An aspartate on a loop of the target sits at the middle of this site, between a helix and a strand. The target is the ribosomal processing cysteine protease Prp from a Bacillota bacterium, and the binder is a nanobody. All structures and binding effects here are predicted by computation, not measured in a laboratory.

Target sequence: MITVSVKRDQDKRVASFSVSGHSGFAERGQDIVCAGVSAVVQTTILGLQDVLAIDCSGSQRDGQIVCSLPILEPGLRLKADILVETMLLGLTAIASSYAEYIQVLDLKEV

Starting nanobody: QVQLVESGGGLVQAGGSLRLSCAASGSSISDYNMGWYRQAPGKQREVVATSTRAGYAIYADSVKGRFTISRDNDKNTVDLQMNNLKPEDTADYYCRAALIFSEELSKAYWGQGTQVTVSS

Modelled complex:
Amino acid sequence: MITVSVKRDQDKRVASFSVSGHSGFAERGQDIVCAGVSAVVQTTILGLQDVLAIDCSGSQRDGQIVCSLPILEPGLRLKADILVETMLLGLTAIASSYAEYIQVLDLKEV
Amino acid sequence: QVQLVESGGGLVQAGGSLRLSCAASGSSISDYNMGWYRQAPGKQREVVATSTRAGYAIYADSVKGRFTISRDNDKNTVDLQMNNLKPEDTADYYCRAALIFSEELSKAYWGQGTQVTVSS
Repeated sequence: MITVSVKRDQDKRVASFSVSGHSGFAERGQDIVCAGVSAVVQTTILGLQDVLAIDCSGSQRDGQIVCSLPILEPGLRLKADILVETMLLGLTAIASSYAEYIQVLDLKEV
Repeated sequence: QVQLVESGGGLVQAGGSLRLSCAASGSSISDYNMGWYRQAPGKQREVVATSTRAGYAIYADSVKGRFTISRDNDKNTVDLQMNNLKPEDTADYYCRAALIFSEELSKAYWGQGTQVTVSS
């Protein structure tokens, strides 16, 4: 199962996210769930780093991605939030279609 | 692994211009987001301009319209043209290369810096 974990700041904006695990849908190279999740997440990181020039911290290794957003000026933060919230909508749509293979954990403060 | 050497710093009067150059070796800058940062005495290091690998140029609000970043992948250089300089632009200027899609997302390499002093 792929686990997507989201941490939000006190303003309920995404501060960091992580993606870990394996879907178990099919063997490596044939796993459309893993391919879809990877495409959505990696495209978002490209947008943050290569389009917005945001200096994200974290790591990406076999089976795990961790990305933390630095402190950003309000205008740039708005653009980053659009990318990350769109990523989460995409991952949630995949999870609704493949619930046995991916879960999204987005624990918001009460 | 990339190594970065800045040049072109110096003393200039307000309203003047300087061109900083960053020469890279050991790797092609085409694989990196390249940037210029600055640090004034007693302040935190701040981004001035970034030339992303995807071809976007992004500027801090304080330098928009005055500074221009340019990258030359063939010469392996990143330059910062600084026009209409102000005393508040006085700082150490650093070249930075950030590798994308590495195991560490924020893995960056820094030059030694070049001093810019703008007199009023």

Numbering runs sequentially along each chain, with no antibody scheme. The aspartate is D55. At the start, the binder's CDR2 lies against the target's D50, V51 and A53 at the end of the helix, while CDR3 follows the stretch from C56 to R61. Each mutant is made from, and compared with, the working design, the best one so far.

## R96F

What happens when R96 in CDR3 becomes phenylalanine? Predicted binding is weaker. The arginine forms a salt bridge with the target's D55, which an uncharged ring cannot do. The mutant has no reliable pose, so the lost charge pair is a likely cause rather than a demonstrated one.

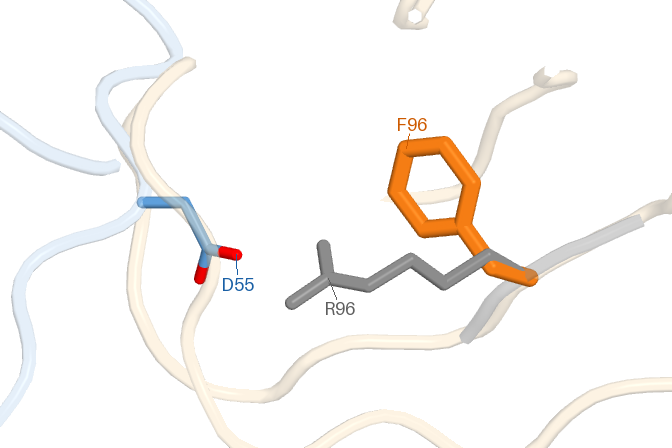
R96F is overlaid on the earlier pose near D55, with the old side chain gray, the new one orange and target residues blue. These views use one predicted model apiece and draw its polar contacts as dashes; the text follows the consensus of the predictions, so the two can differ.

## S106F

How does phenylalanine fare in place of S106 in CDR3? It comes out behind in the prediction. The serine only grazes the target's C56 and S57, and the mutant cannot be placed with confidence. A large ring may not fit so close to this loop.

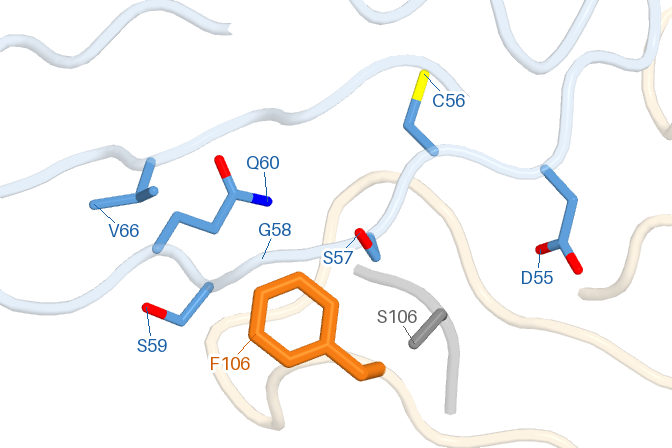
S106F is overlaid on the earlier pose beside target residues D55 through Q60 and V66.

## I100D

What does aspartate do in place of CDR3's I100? The change is predicted to be damaging. Isoleucine lightly brushes the target's Q49 and D50, so aspartate would bring a negative charge near an acidic residue. Repulsion is plausible, although the mutant's position is uncertain.

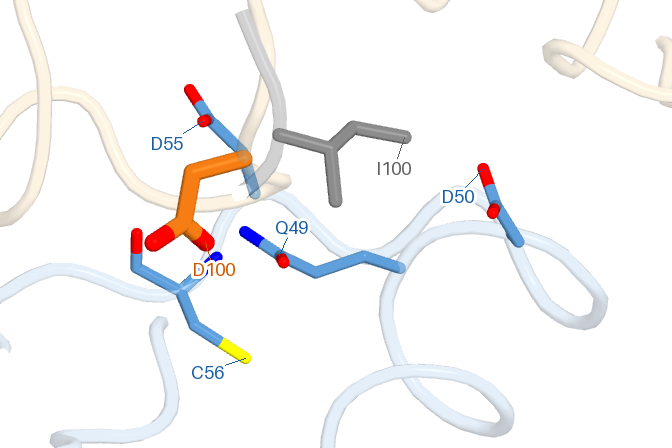
I100D is overlaid on the earlier pose with target residues Q49, D50, D55 and C56.

## A54G

What follows from trimming A54 in CDR2 to glycine? The mutant falls behind in the prediction. Alanine rests against the target's D50, and no dependable pose emerges without it. Glycine removes the methyl group and frees the backbone, and either could unsettle this loop.

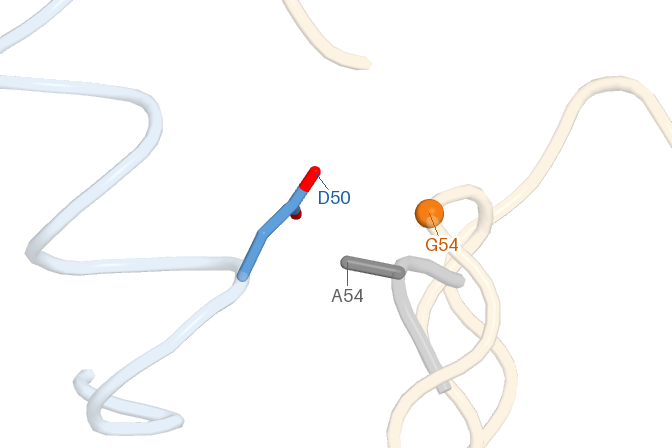
A54G is shown beside the target's D50.

## I58E

How does the design respond to glutamate at I58 in CDR2? The change is predicted to be tolerated, with no clear gain. Like isoleucine, glutamate lies against the target's A53, probably using the carbon part of its side chain. Elsewhere, binder I100 gains contact with target Q49, and binder S106 hydrogen bonds to target D55. The working design keeps I58.

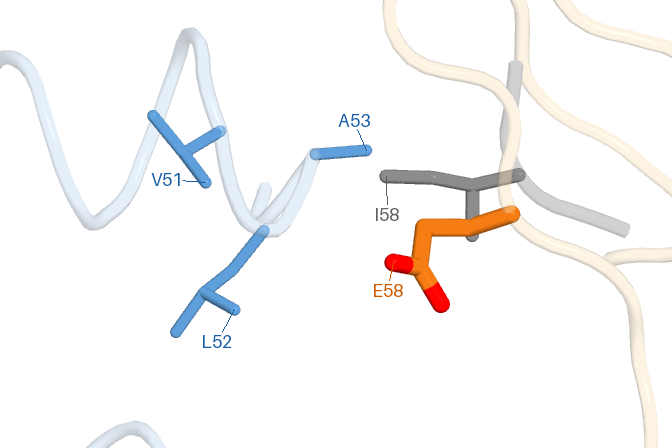
I58E is shown with target residues V51, L52 and A53.

## L105K

What if L105 in CDR3 becomes lysine? Binding is predicted to weaken. Leucine nestles against the target's C56 through Q60 and C67, while its backbone hydrogen bonds to Q49 and G58. The mutant finds no convincing pose, perhaps because such a close fit would strip water from lysine's charged tip.

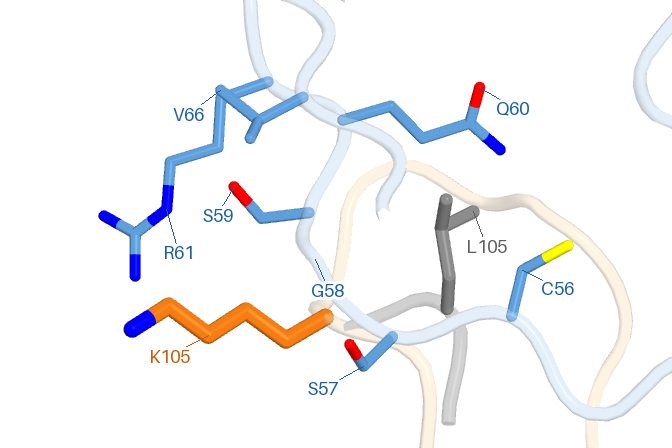
L105K is overlaid on the earlier pose with target residues C56 through R61 and V66.

## I58Y

What does tyrosine do at I58 in CDR2? It comes out about level in the prediction. The ring extends contact from the target's A53 to V51 and L52, with a hydrogen bond to the V51 backbone. Binder I100 also meets target Q49, and the backbone of binder S102 bonds to target Q60. Added contacts do not guarantee a better design, and I58 stays.

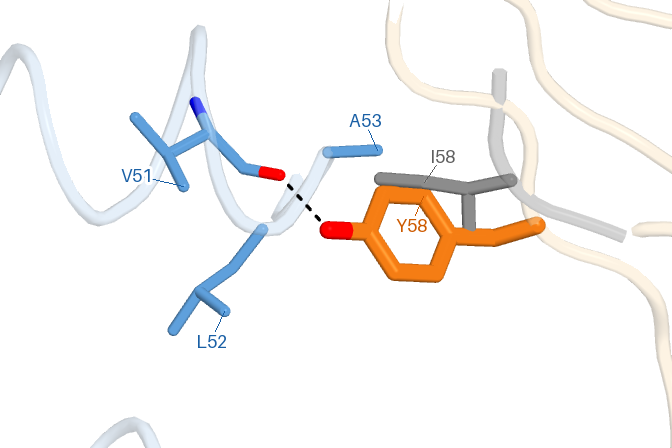
I58Y is shown with target residues V51, L52 and A53.

## S102Y

How does tyrosine fare in place of S102 in CDR3? The prediction puts it behind. Serine makes only glancing contact with the target's Q60. Tyrosine may crowd the place where CDR3 meets the strand, but there is no trustworthy pose to confirm this.

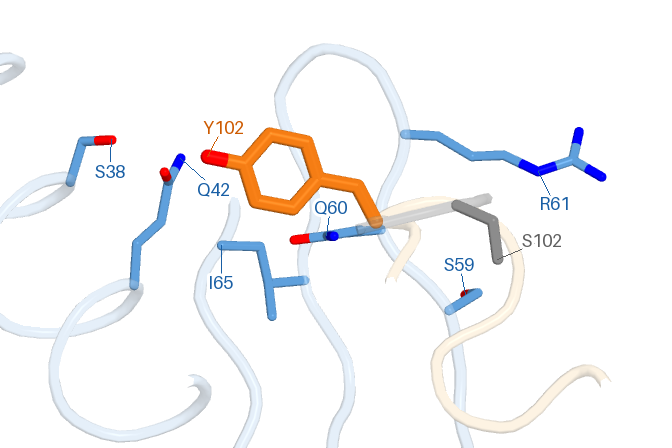
S102Y is overlaid on the earlier pose near target residues including Q42, S59, Q60 and R61.

## N33R

What happens when N33 in CDR1 becomes arginine? Predicted binding is much stronger, and this mutant becomes the working design. Arginine keeps asparagine's hydrogen bond to the backbone of target Q49, lies along A53 and forms a salt bridge with D55. Its length and charge appear to let it span helix and loop, giving D55 another positive partner alongside binder R96.

Elsewhere, the binder's I100, S102 and S106 gain contacts with the target's Q49, Q60 and D55, respectively. The advance comes despite losses in CDR2: T52 gives up its hydrogen bond to target D50 and its contact with A53, and R53 loses its salt bridge with D50.

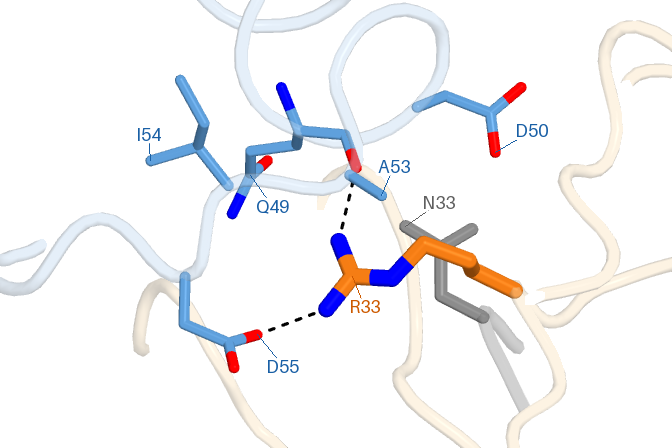
N33R is shown with target residues Q49, D50, A53, I54 and D55.

## F101G

What follows from reducing F101 in CDR3 to glycine? The change is predicted to be advantageous and is carried forward. The ring's contact with target L46 disappears, and glycine only skims Q49 and Q60. The backbone of binder L105 gains a hydrogen bond to target Q49, while binder S106 loses contacts with target D55 and C56. Less bulk or a freer backbone may let CDR3 settle more comfortably.

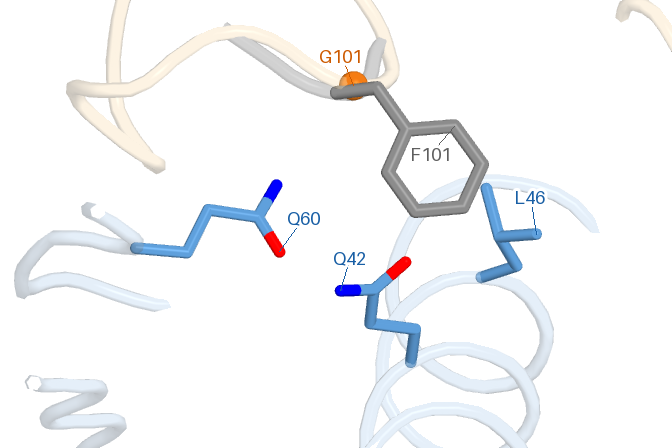
F101G is shown with target residues Q42, L46 and Q60.

## D31H

What does histidine do in place of D31 in CDR1? It comes out far behind in the prediction. The aspartate has no lasting contact with the target and the mutant has no reliable pose, so contacts do not explain this large loss.

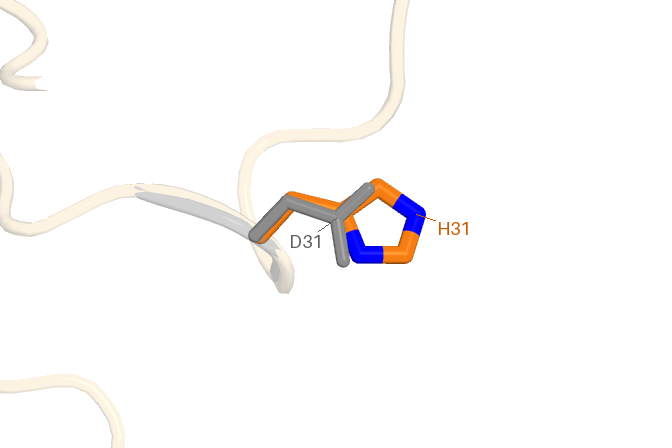
D31H is overlaid on the earlier pose, with no target residue close enough to draw.

## A108G

How does the design respond when A108 in CDR3 becomes glycine? It comes out ahead in the prediction, and the change joins the working design. Neither residue touches the target steadily. However, binder R33 gains a hydrogen bond to the backbone of target I54, and framework residue Y37 now rests against and hydrogen bonds to target D55. The effect seems indirect, possibly a shift in CDR3 that lets these residues approach.

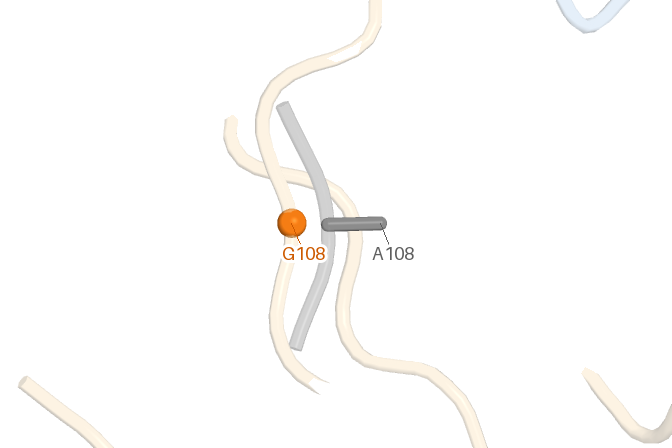
A108G is shown with no target residue close enough to draw.

## L105Q

What if L105 in CDR3 becomes glutamine? Predicted binding is far weaker. Leucine still fits against the target's C56 through Q60 and C67, whereas the mutant cannot be positioned with confidence. Since both neutral glutamine and charged lysine do poorly, this spot probably needs leucine's nonpolar character or branched shape.

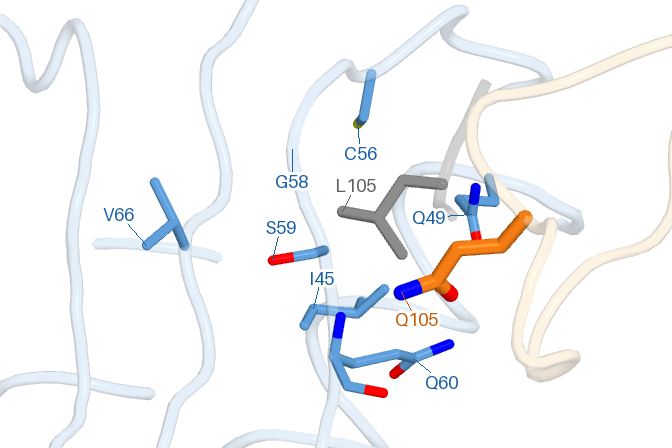
L105Q is overlaid on the earlier pose near target residues including Q49, C56, G58 and Q60.

## E103L

How does leucine fare in place of E103 in CDR3? It is predicted to be severely damaging. Glutamate pairs its backbone with that of target Q60, and both touches and forms a salt bridge with R61. Leucine instead lies against the target's Q42, I45 and L46.

The backbone of binder G101 gains a bond to target D50, but binder R33 loses its bond to I54. Binder R53 loses its packing and a previously recovered salt bridge with D50. The new nonpolar contact apparently cannot repay these losses.

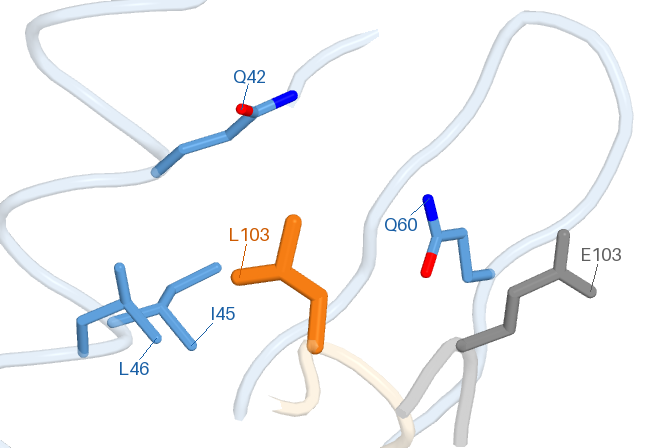
E103L is shown with the old binder overlaid on the new pose, near target residues Q42, I45, L46 and Q60.

## R96H

What happens when R96 in CDR3 becomes histidine? The mutant lands far behind in the prediction. Arginine still forms its salt bridge with target D55, and no dependable pose emerges with the shorter, mostly uncharged histidine. Together with R96F, this suggests that D55 needs a long, positive partner here, even with binder R33 present.

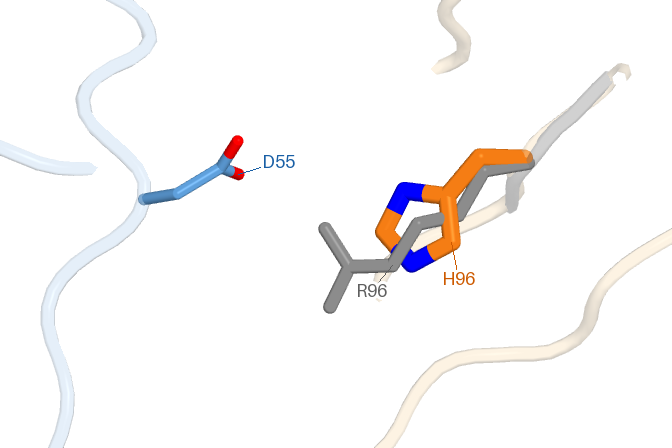
R96H is overlaid on the earlier pose beside the target's D55.

## T52G

What follows from replacing T52 in CDR2 with glycine? Binding is predicted to be much weaker. Threonine presses against the target's D50, which glycine hardly reaches. The lost contact probably contributes, and a looser CDR2 backbone may add to the cost.

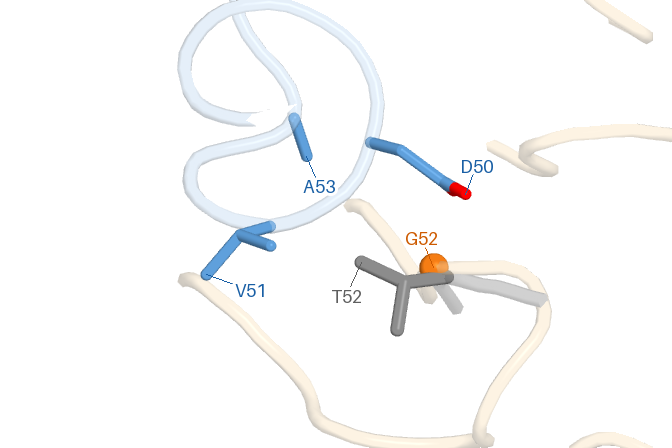
T52G is shown with target residues D50, V51 and A53.

## Y59Q

What does glutamine do in place of Y59 in CDR2? Predicted binding is essentially unchanged. Tyrosine only brushes the target's E73 and glutamine makes no persistent contact, so there seems to be little to lose. The working design keeps Y59.

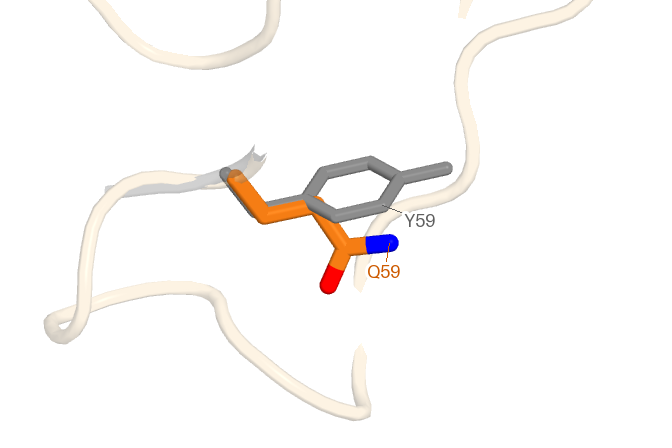
Y59Q is shown with no target residue close enough to draw.

## S106G

How does glycine fare in place of S106 in CDR3? It comes out behind in the prediction. Where serine grazes target C56, glycine makes a backbone-to-backbone hydrogen bond with it. However, binder L105 loses its backbone bond to target Q49, and framework residue D61 loses its packing and backbone bond with target E73. With phenylalanine also unfavorable, serine may offer a useful balance of small size and backbone restraint.

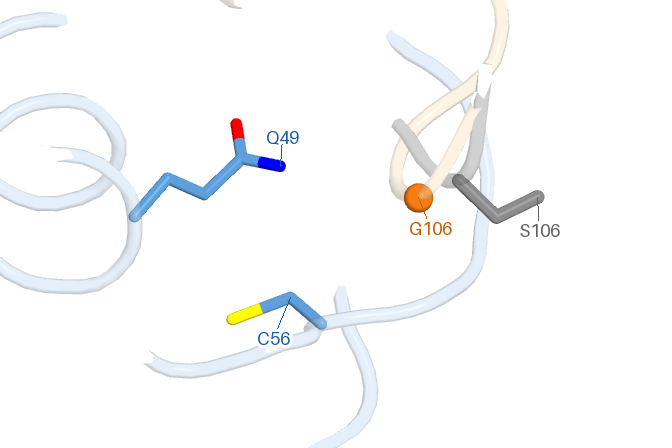
S106G is shown with target residues Q49 and C56.

## What this target wants from a binder

The best design overall carries N33R, F101G and A108G. It comes out far ahead of the starting nanobody in the prediction, and its interface is modelled with confidence.

Final sequence: QVQLVESGGGLVQAGGSLRLSCAASGSSISDYRMGWYRQAPGKQREVVATSTRAGYAIYADSVKGRFTISRDNDKNTVDLQMNNLKPEDTADYYCRAALIGSEELSKGYWGQGTQVTVSS

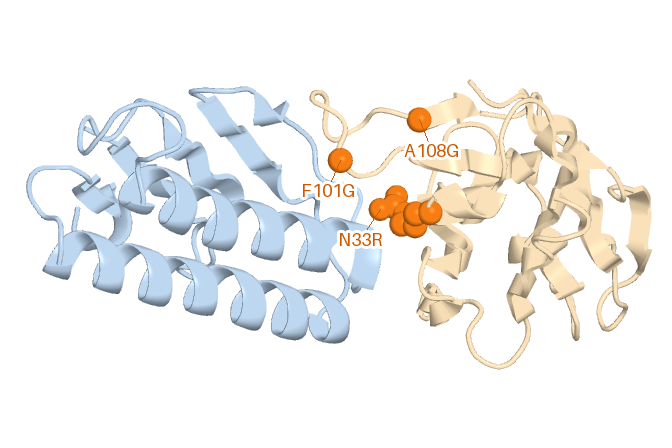
The whole final complex is shown with the target pale blue, the binder pale orange and the side chains that differ from the start as orange spheres.

The predictions favor long, positive side chains around the target's D55, supplied by binder R33 and R96 and supported by a hydrogen bond from Y37. Along the target's C56 to R61 stretch, they favor nonpolar leucine at binder position 105 and glutamate at 103, opposite R61, both also held by backbone hydrogen bonds. At the helix, they favor a compact side chain such as binder T52 against target D50, which also pairs with binder R53.

Glycine is favored at binder positions 101 and 108, probably through its effect on CDR3, while positions 58 and 59 tolerate the changes tried without benefit. The predictions argue against glycine at 52, 54 or 106, aromatic bulk at 102 or 106, aspartate at 100, polar replacements at 105, and giving up the charge at 96 or 103. They also disfavor histidine at 31, a reminder that a binder residue with no steady target contact is not necessarily free to change.